# Antibody Fv variants against a Campylobacter helix-turn-helix protein

The target was a helix-turn-helix domain-containing protein from Campylobacter.

Target sequence: MITKSQAKHSLELVASLLVKNGKVSFLEIFGEYGVRGLAQRIKELREIGFNIATFSVRGNCIYELIKAPKEHEKLIAQYRINLAKKRKIRKEFLSA

Starting Fv, numbered sequentially along each chain: VH: EVTLKESGPALVKPTQTLTLTCTFSGFSLATDKVDAGWIRQPPGKALEWLANILSNDDKFYNPSLKNRLTISKDTSKNQVVLTMTNMDPVDTATYYCARVPKLNFDVWGQGTMVTVSS VL: DIQMTQSPSSLSASVGDRVTITCLASEDIYNPLAWYQQKPGKAPKLLIYAADTLQSGVPSRFSGSGSGTDYTLTISSLQPEDFATYYCQQVQTGPLTFGGGTKVEIK

Predicted structure:
Amino acid sequence: MITKSQAKHSLELVASLLVKNGKVSFLEIFGEYGVRGLAQRIKELREIGFNIATFSVRGNCIYELIKAPKEHEKLIAQYRINLAKKRKIRKEFLSA
Amino acid sequence: EVTLKESGPALVKPTQTLTLTCTFSGFSLATDKVDAGWIRQPPGKALEWLANILSNDDKFYNPSLKNRLTISKDTSKNQVVLTMTNMDPVDTATYYCARVPKLNFDVWGQGTMVTVSS
Amino acid sequence: DIQMTQSPSSLSASVGDRVTITCLASEDIYNPLAWYQQKPGKAPKLLIYAADTLQSGVPSRFSGSGSGTDYTLTISSLQPEDFATYYCQQVQTGPLTFGGGTKVEIK
Repeated sequence: MITKSQAKHSLELVASLLVKNGKVSFLEIFGEYGVRGLAQRIKELREIGFNIATFSVRGNCIYELIKAPKEHEKLIAQYRINLAKKRKIRKEFLSA
Repeated sequence: EVTLKESGPALVKPTQTLTLTCTFSGFSLATDKVDAGWIRQPPGKALEWLANILSNDDKFYNPSLKNRLTISKDTSKNQVVLTMTNMDPVDTATYYCARVPKLNFDVWGQGTMVTVSS
Repeated sequence: DIQMTQSPSSLSASVGDRVTITCLASEDIYNPLAWYQQKPGKAPKLLIYAADTLQSGVPSRFSGSGSGTDYTLTISSLQPEDFATYYCQQVQTGPLTFGGGTKVEIK
């Protein structure tokens, strides 16, 4: 089962698998790492500047990295910082 | 230097099955984990993607033609094969094979013109 | 399916001119876009991939730009060998659709 912590670490995990292997699939990420929400992680990586294609093969969604942005690790780290800040602001609003 | 060459019939009658072979030279389908694909171009018209076959043998087809297309490879002969059933005069086109590293069609064959007529 | 609308369909230009060709995607494609050059009777040649990355061996007068739905190929100073038809192709998702082409002709 995926937690909030895994969702944030899942972004770096998905990015590292794309860079290392060139591809990542839903079945691979769920089966080996127990991660759900691959599509949302891909959306986030696209916003960061990752050039990623999407294909479906017999119901398995496959994502292929065409090109990663320069300094992609730094960009991912900044994105995680910004996301954590956004979630903290939302928590404060809801509890007020 | 990597080259690709398409081979097959120049003339096909309506309803017949077209079989095209793409032979790679200077590149090994068995050891150089790269995808291959087929594209066609009717005379005077735009390019149309047909199918890709991945290095792991996964296959993607243009859904407008999905029940008519079969793509396969024979790594021992360094060949990729396209079969297209139920040919019609509207399928008259130049057919190209290409090497497809990371979805970039970077090396193309010279193309083979296939005419479909009675 | 993602449709690619290429404009103009043709243009006339002189050697030395700056030429700009546009492709519009029917939805955001996040830069999996390639540009090809095709001369009469020849196979297409890959010029640019990932929207802005020049393929090896392609002259630096060719450049690509854009994001989201809007993509542009630019030839900074047109040469005699650049008179050809140019195609964009989205590779974001299947089917891998091409634009309708832009014919660049001598003025």

All structures and binding outcomes described here came from computation, with nothing measured experimentally.

## CDR-H2 and the light-chain loops

Mutating VH Asp58 to Gly, in CDR-H2, gave a design that ranked lower than the starting Fv, which remained the reference (the best design so far). Asp58 had rested against target Val57, and the mutant could not be placed reliably. Glycine removes the side chain and loosens the backbone, either of which may have mattered.

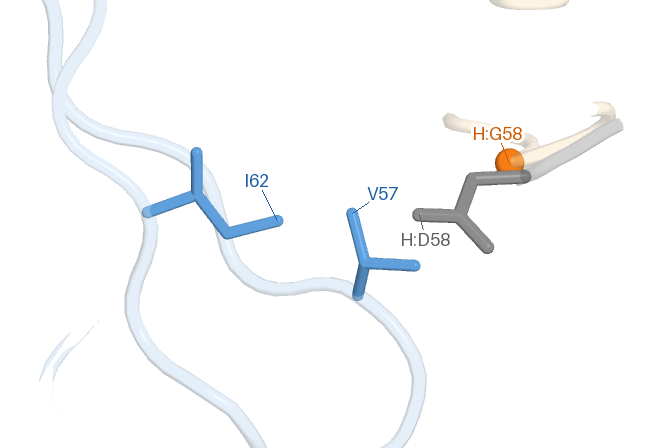
VH Asp58 to Gly beside target Val57 and Ile62, with the old side chain in gray, the new one in orange and target residues in blue. In every panel, a dashed line is a polar contact in that particular model; some don't hold up in repeat predictions, and the text doesn't count them.

A CDR-L2 double mutant, VL Asp52 to Glu with VL Thr53 to Arg, ranked lower. Thr53 had hydrogen-bonded to target Lys67, which Asp52 only grazed. The new arrangement was uncertain. Arginine may have traded the hydrogen bond for repulsion from the lysine, but neither mutation was tested alone.

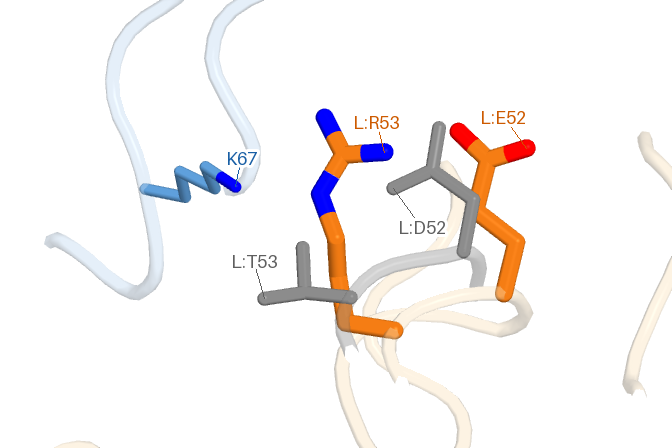
VL Thr53 to Arg and VL Asp52 to Glu, with target Lys67.

VL Tyr30 to Leu in CDR-L1 was paired with VL Gly94 to Thr in CDR-L3, and the pair ranked lower. Tyr30 had lain against target Arg46, while Gly94 brushed target Thr54 and Phe55. Without a trustworthy model of the mutant, loss of the ring could not be distinguished from a poor fit of the branched threonine.

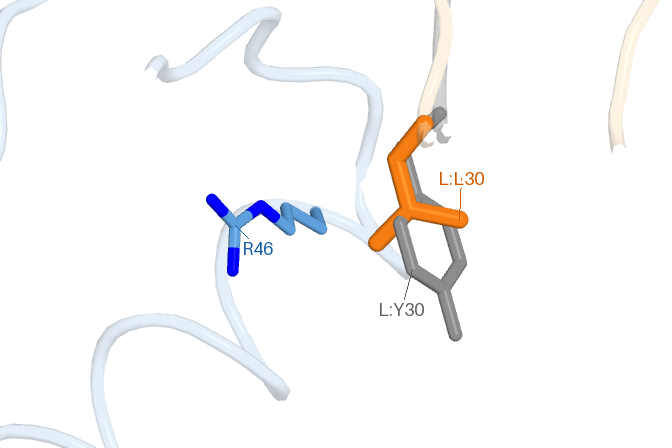
VL Tyr30 to Leu, with target Arg46.

VL Tyr30 to Phe ranked about level with the reference and was not kept. Phenylalanine leaned on target Arg46 as tyrosine had, suggesting that the hydroxyl added little. An aromatic face generally suits arginine, whose flat, positively charged end can lie against it.

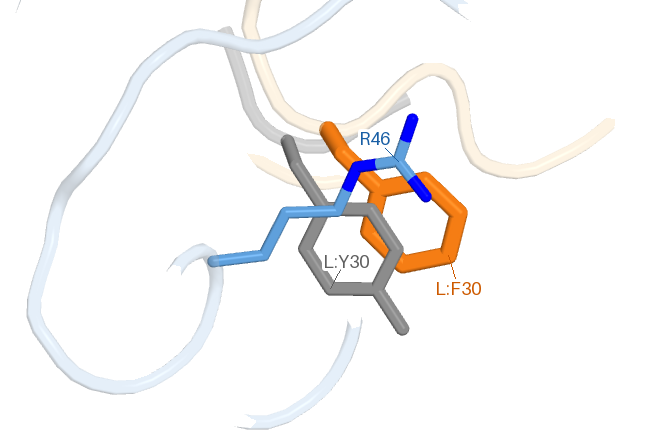
VL Tyr30 to Phe beside target Arg46.

Changing VH Leu54 to Ile, in CDR-H2, left the rank essentially unchanged, and leucine stayed. Both isomers made only glancing contact with target Lys23, so moving the branch point probably altered little at the interface.

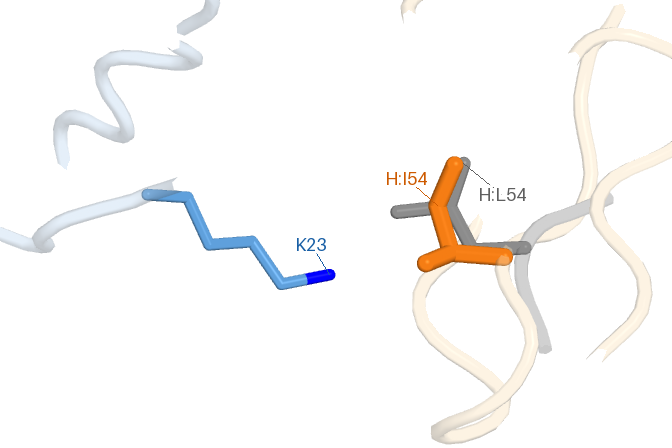
VH Leu54 to Ile near target Lys23.

With VL Val91 to Phe, in CDR-L3, the design ranked lower. Valine had sat just within reach of target Ala53, Phe55 and Ile66, and no dependable binding geometry emerged for the mutant. Although that patch is hydrophobic, there may have been too little room for a ring.

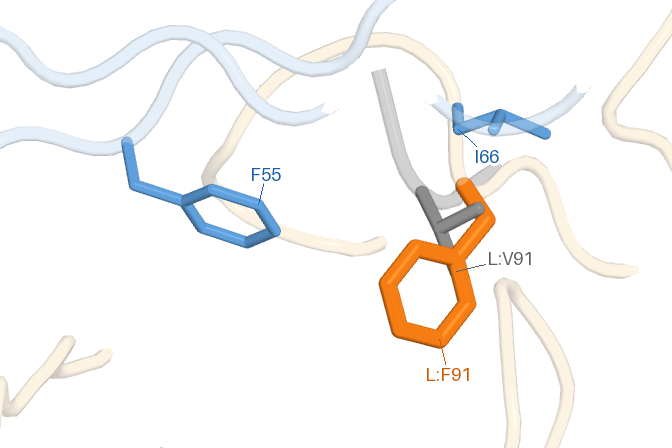
VL Val91 to Phe, with target Phe55 and Ile66.

VL Tyr30 to Trp ranked about the same as the reference, which remained the starting Fv. The larger indole kept the contact with target Arg46. Tyrosine, phenylalanine and tryptophan thus appeared interchangeable here, as if having a ring mattered more than its size.

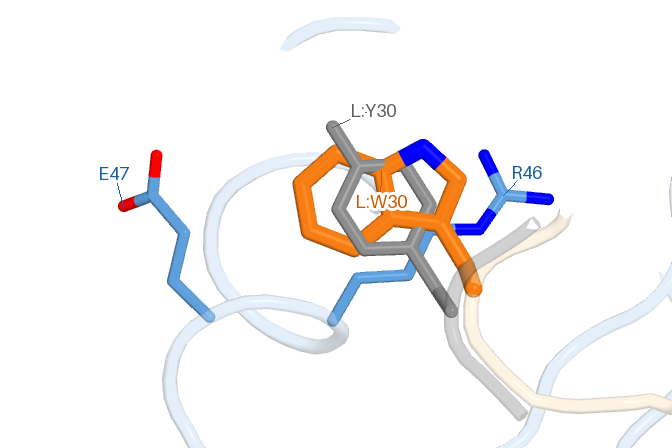
VL Tyr30 to Trp, with target Arg46 and Glu47.

## The strand surface around target Phe55 and Ile66

VH Phe60 to Leu, in CDR-H2, ranked higher and became the reference. Phe60 had covered target Phe55 and Val57, whereas leucine met only Phe55. The packing around that target ring also shifted: VH Leu54 came into contact with it, while VH Leu103 and VL Leu96 lost contact. The smaller hydrophobic side chain may have let CDR-H2 settle more comfortably against the strand.

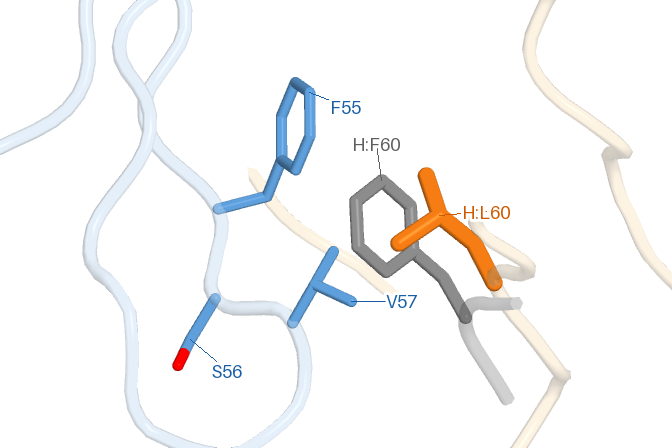
VH Phe60 to Leu, with target Phe55, Ser56 and Val57.

On the VH Leu60 background, VL Pro32 to Tyr in CDR-L1 ranked far lower. Proline had nestled against target Ile66, and the mutant's position on the target was unresolved. A bulky ring in place of compact proline plausibly crowded the strand surface.

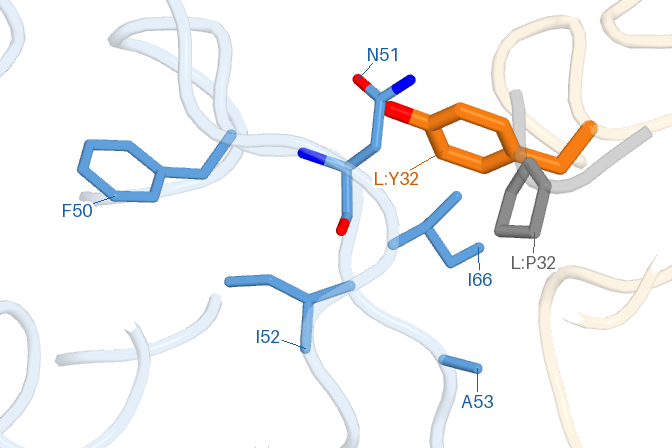
VL Pro32 to Tyr, with target Phe50, Asn51, Ile52, Ala53 and Ile66.

The combination of VH Leu103 to Phe, in CDR-H3, and VL Thr53 to Ala ranked lower. Leu103 had pressed against target Glu64, and Thr53 had both packed against and hydrogen-bonded to target Lys67. The mutant's contacts were too uncertain to read. Alanine cannot make that side-chain bond, and phenylalanine needs more space, so either could have been responsible.

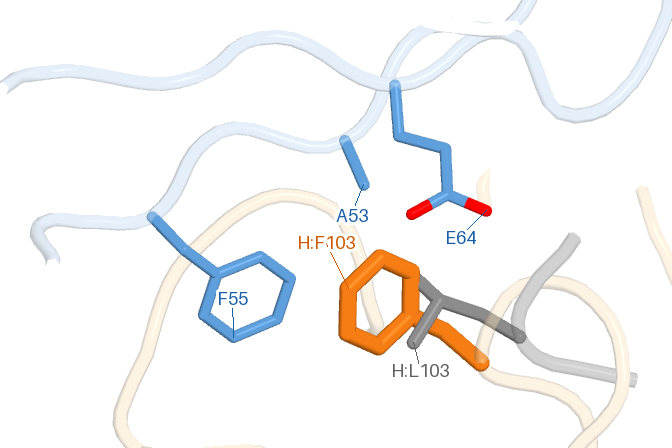
VH Leu103 to Phe, with target Ala53, Phe55 and Glu64.

When VH Asp58 to Trp was combined with VL Pro32 to Tyr, the mutant ranked far lower. The original residues had contacted target Val57 and Ile66, respectively, and their replacements could not be located with confidence. Tyr32 alone had already caused a large drop, so this result said little about tryptophan at VH 58.

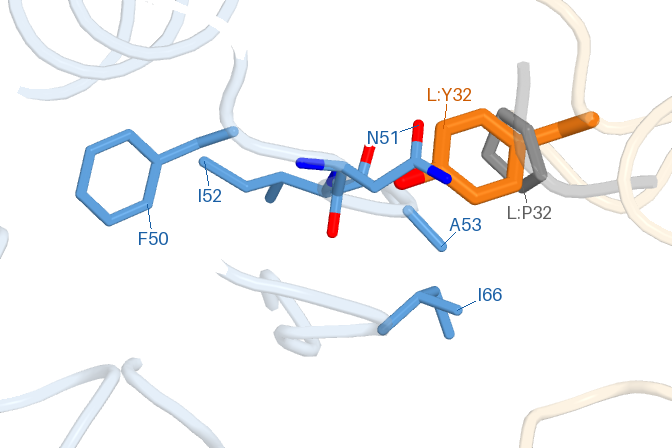
VL Pro32 to Tyr in the double mutant, with target Phe50, Asn51, Ile52, Ala53 and Ile66.

## CDR-L1 and the CDR3 loops

VL Tyr30 to Phe together with VL Gly94 to Met ranked higher, and both mutations joined VH Leu60 in the reference. Phe30 preserved the packing against target Arg46. Gly94 had made no consistent contact, but methionine reached target Phe55, whose ring suits a flexible, nonpolar partner. Met94 was the likelier contributor, since Phe30 alone had been neutral in the starting Fv, but it was never tested by itself.

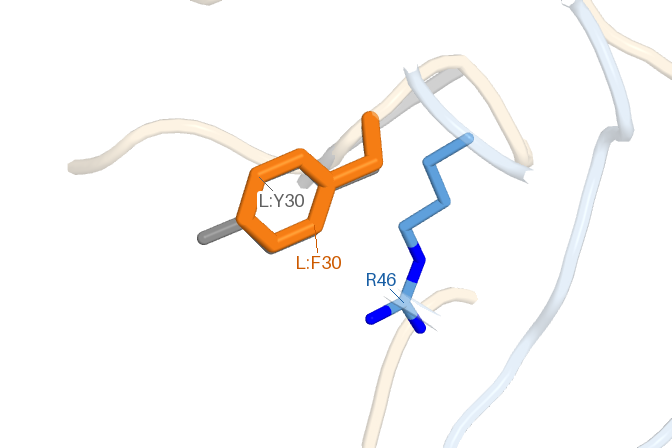
VL Tyr30 to Phe in the double mutant, beside target Arg46.

A mutant carrying VL Phe30 to Tyr and VL Asn31 to Ile ranked far lower. The ring at VL 30 still met target Arg46, the backbone at VL 31 still hydrogen-bonded to target Asn51, and VH Leu103 gained contact with target Phe55. These contacts did not explain the drop. The earlier equivalence of tyrosine and phenylalanine cast suspicion on Ile31 without isolating it.

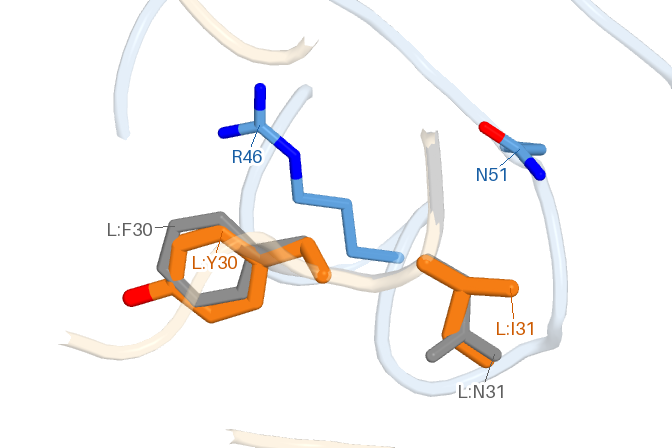
VL Phe30 to Tyr and VL Asn31 to Ile, with target Arg46 and Asn51.

Pairing VH Leu54 to Ile with VL Phe30 to Glu produced a design that ranked far lower. Ile54 stayed against target Phe55, and Glu30 kept the packing with target Arg46 while adding a salt bridge to it. VH Leu103 also picked up target Phe55 and Glu64, so the contacts alone did not account for the result. A charge pair may have been a poor substitute for the ring, since burying glutamate costs hydration. Ile54 could also have contributed, because its neutral result came before that position engaged Phe55.

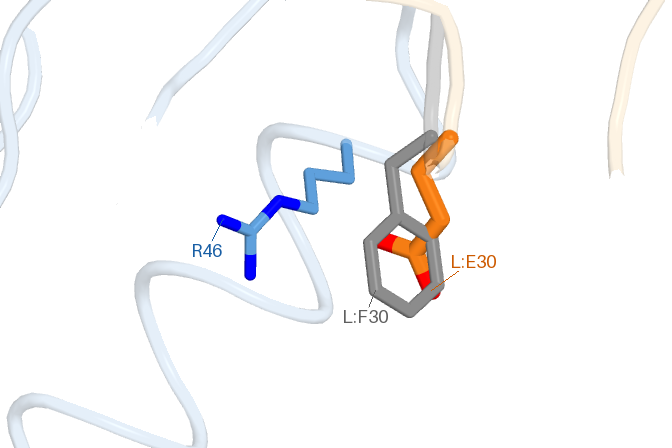
VL Phe30 to Glu, with target Arg46.

VL Pro32 to Asn ranked higher and was carried forward. In the preceding reference, proline had simply rested on target Asn51. Asparagine hydrogen-bonded to that residue and to the backbone of target Ile52, and it lay against target Ile66. Elsewhere, VH Asp35 gained a salt bridge with target Lys23, VH Leu60 reached target Val57, and VH Leu103 met target Glu64. A small amide probably satisfied the strand's polar groups in a space too tight for tyrosine.

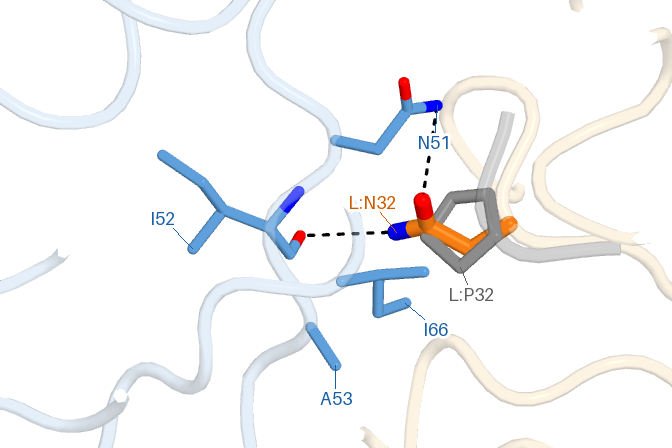
VL Pro32 to Asn, with target Asn51, Ile52, Ala53 and Ile66.

Mutating VH Leu103 to Lys lowered the rank, so leucine was retained. Leucine had packed against target Glu64, whereas lysine formed a salt bridge with it and touched target Phe55 and Ile66. However, VH Asp35 lost its bridge to target Lys23, VH Leu60 left target Val57, and VL Asn32 lost its hydrogen bond to target Asn51. Those losses may have outweighed the local gain.

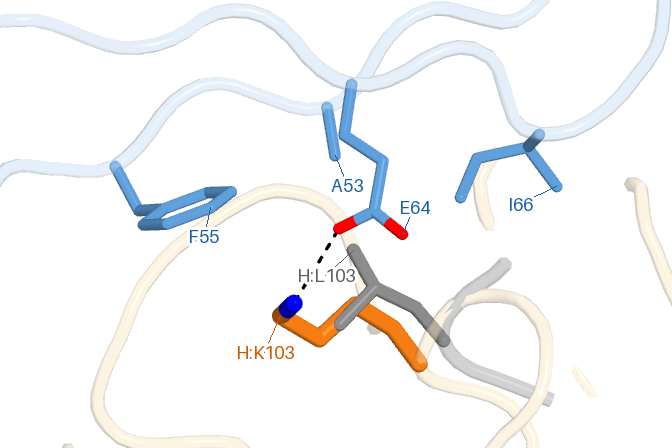
VH Leu103 to Lys, with target Ala53, Phe55, Glu64 and Ile66.

## The whole interface

The best design combined VH Phe60 to Leu with VL Tyr30 to Phe, VL Pro32 to Asn and VL Gly94 to Met. It ranked far higher than the starting Fv, and its interface was predicted with confidence.

Final Fv: VH: EVTLKESGPALVKPTQTLTLTCTFSGFSLATDKVDAGWIRQPPGKALEWLANILSNDDKLYNPSLKNRLTISKDTSKNQVVLTMTNMDPVDTATYYCARVPKLNFDVWGQGTMVTVSS VL: DIQMTQSPSSLSASVGDRVTITCLASEDIFNNLAWYQQKPGKAPKLLIYAADTLQSGVPSRFSGSGSGTDYTLTISSLQPEDFATYYCQQVQTMPLTFGGGTKVEIK

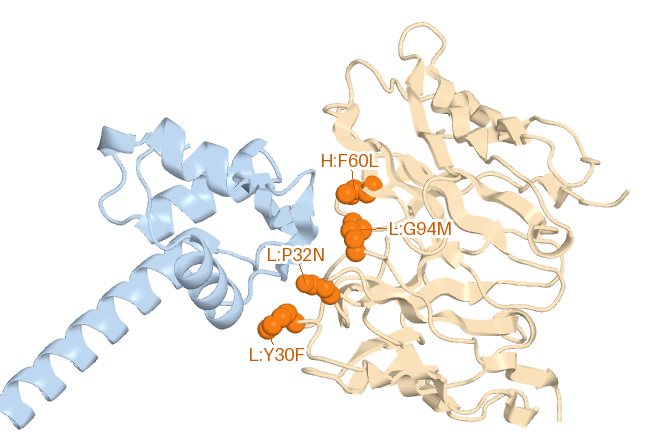
The final complex, with the target in pale blue, the binder in pale orange and side chains that differ from the start as orange spheres.

The predictions favored nonpolar packing around target Phe55 and Val57, with leucine preferred to phenylalanine at VH 60 and probably methionine at VL 94. Beside target Arg46, they accepted any of the aromatic rings tried at VL 30. At VL 32 they favored a compact amide able to hydrogen-bond to target Asn51 and the Ile52 backbone.

Unchanged residues carried much of the remaining modelled interface. VL Gln92 and Thr93 hydrogen-bonded to the backbone of target Thr54, the VL Asn31 backbone to target Asn51, and VL Thr53 to target Lys67. VL Ala50 lay against target Asn51 and Lys67, VH Lys102 against target Ile66, and VH Leu103 against target Glu64. The acidic VH Asp35 and Asp58 paired with target Lys23 and Arg58, respectively.

The predictions disfavored bulky rings at VL 32 and VL 91, glycine at VH 58 and lysine at VH 103. Less certainly, because the evidence came from double mutants, they argued against losing the ring at VL 30 or replacing VL Asn31 or Thr53. Overall, they favored side chains that fitted the strand surface and preserved its hydrogen bonds, and an added salt bridge was no guarantee of better predicted binding.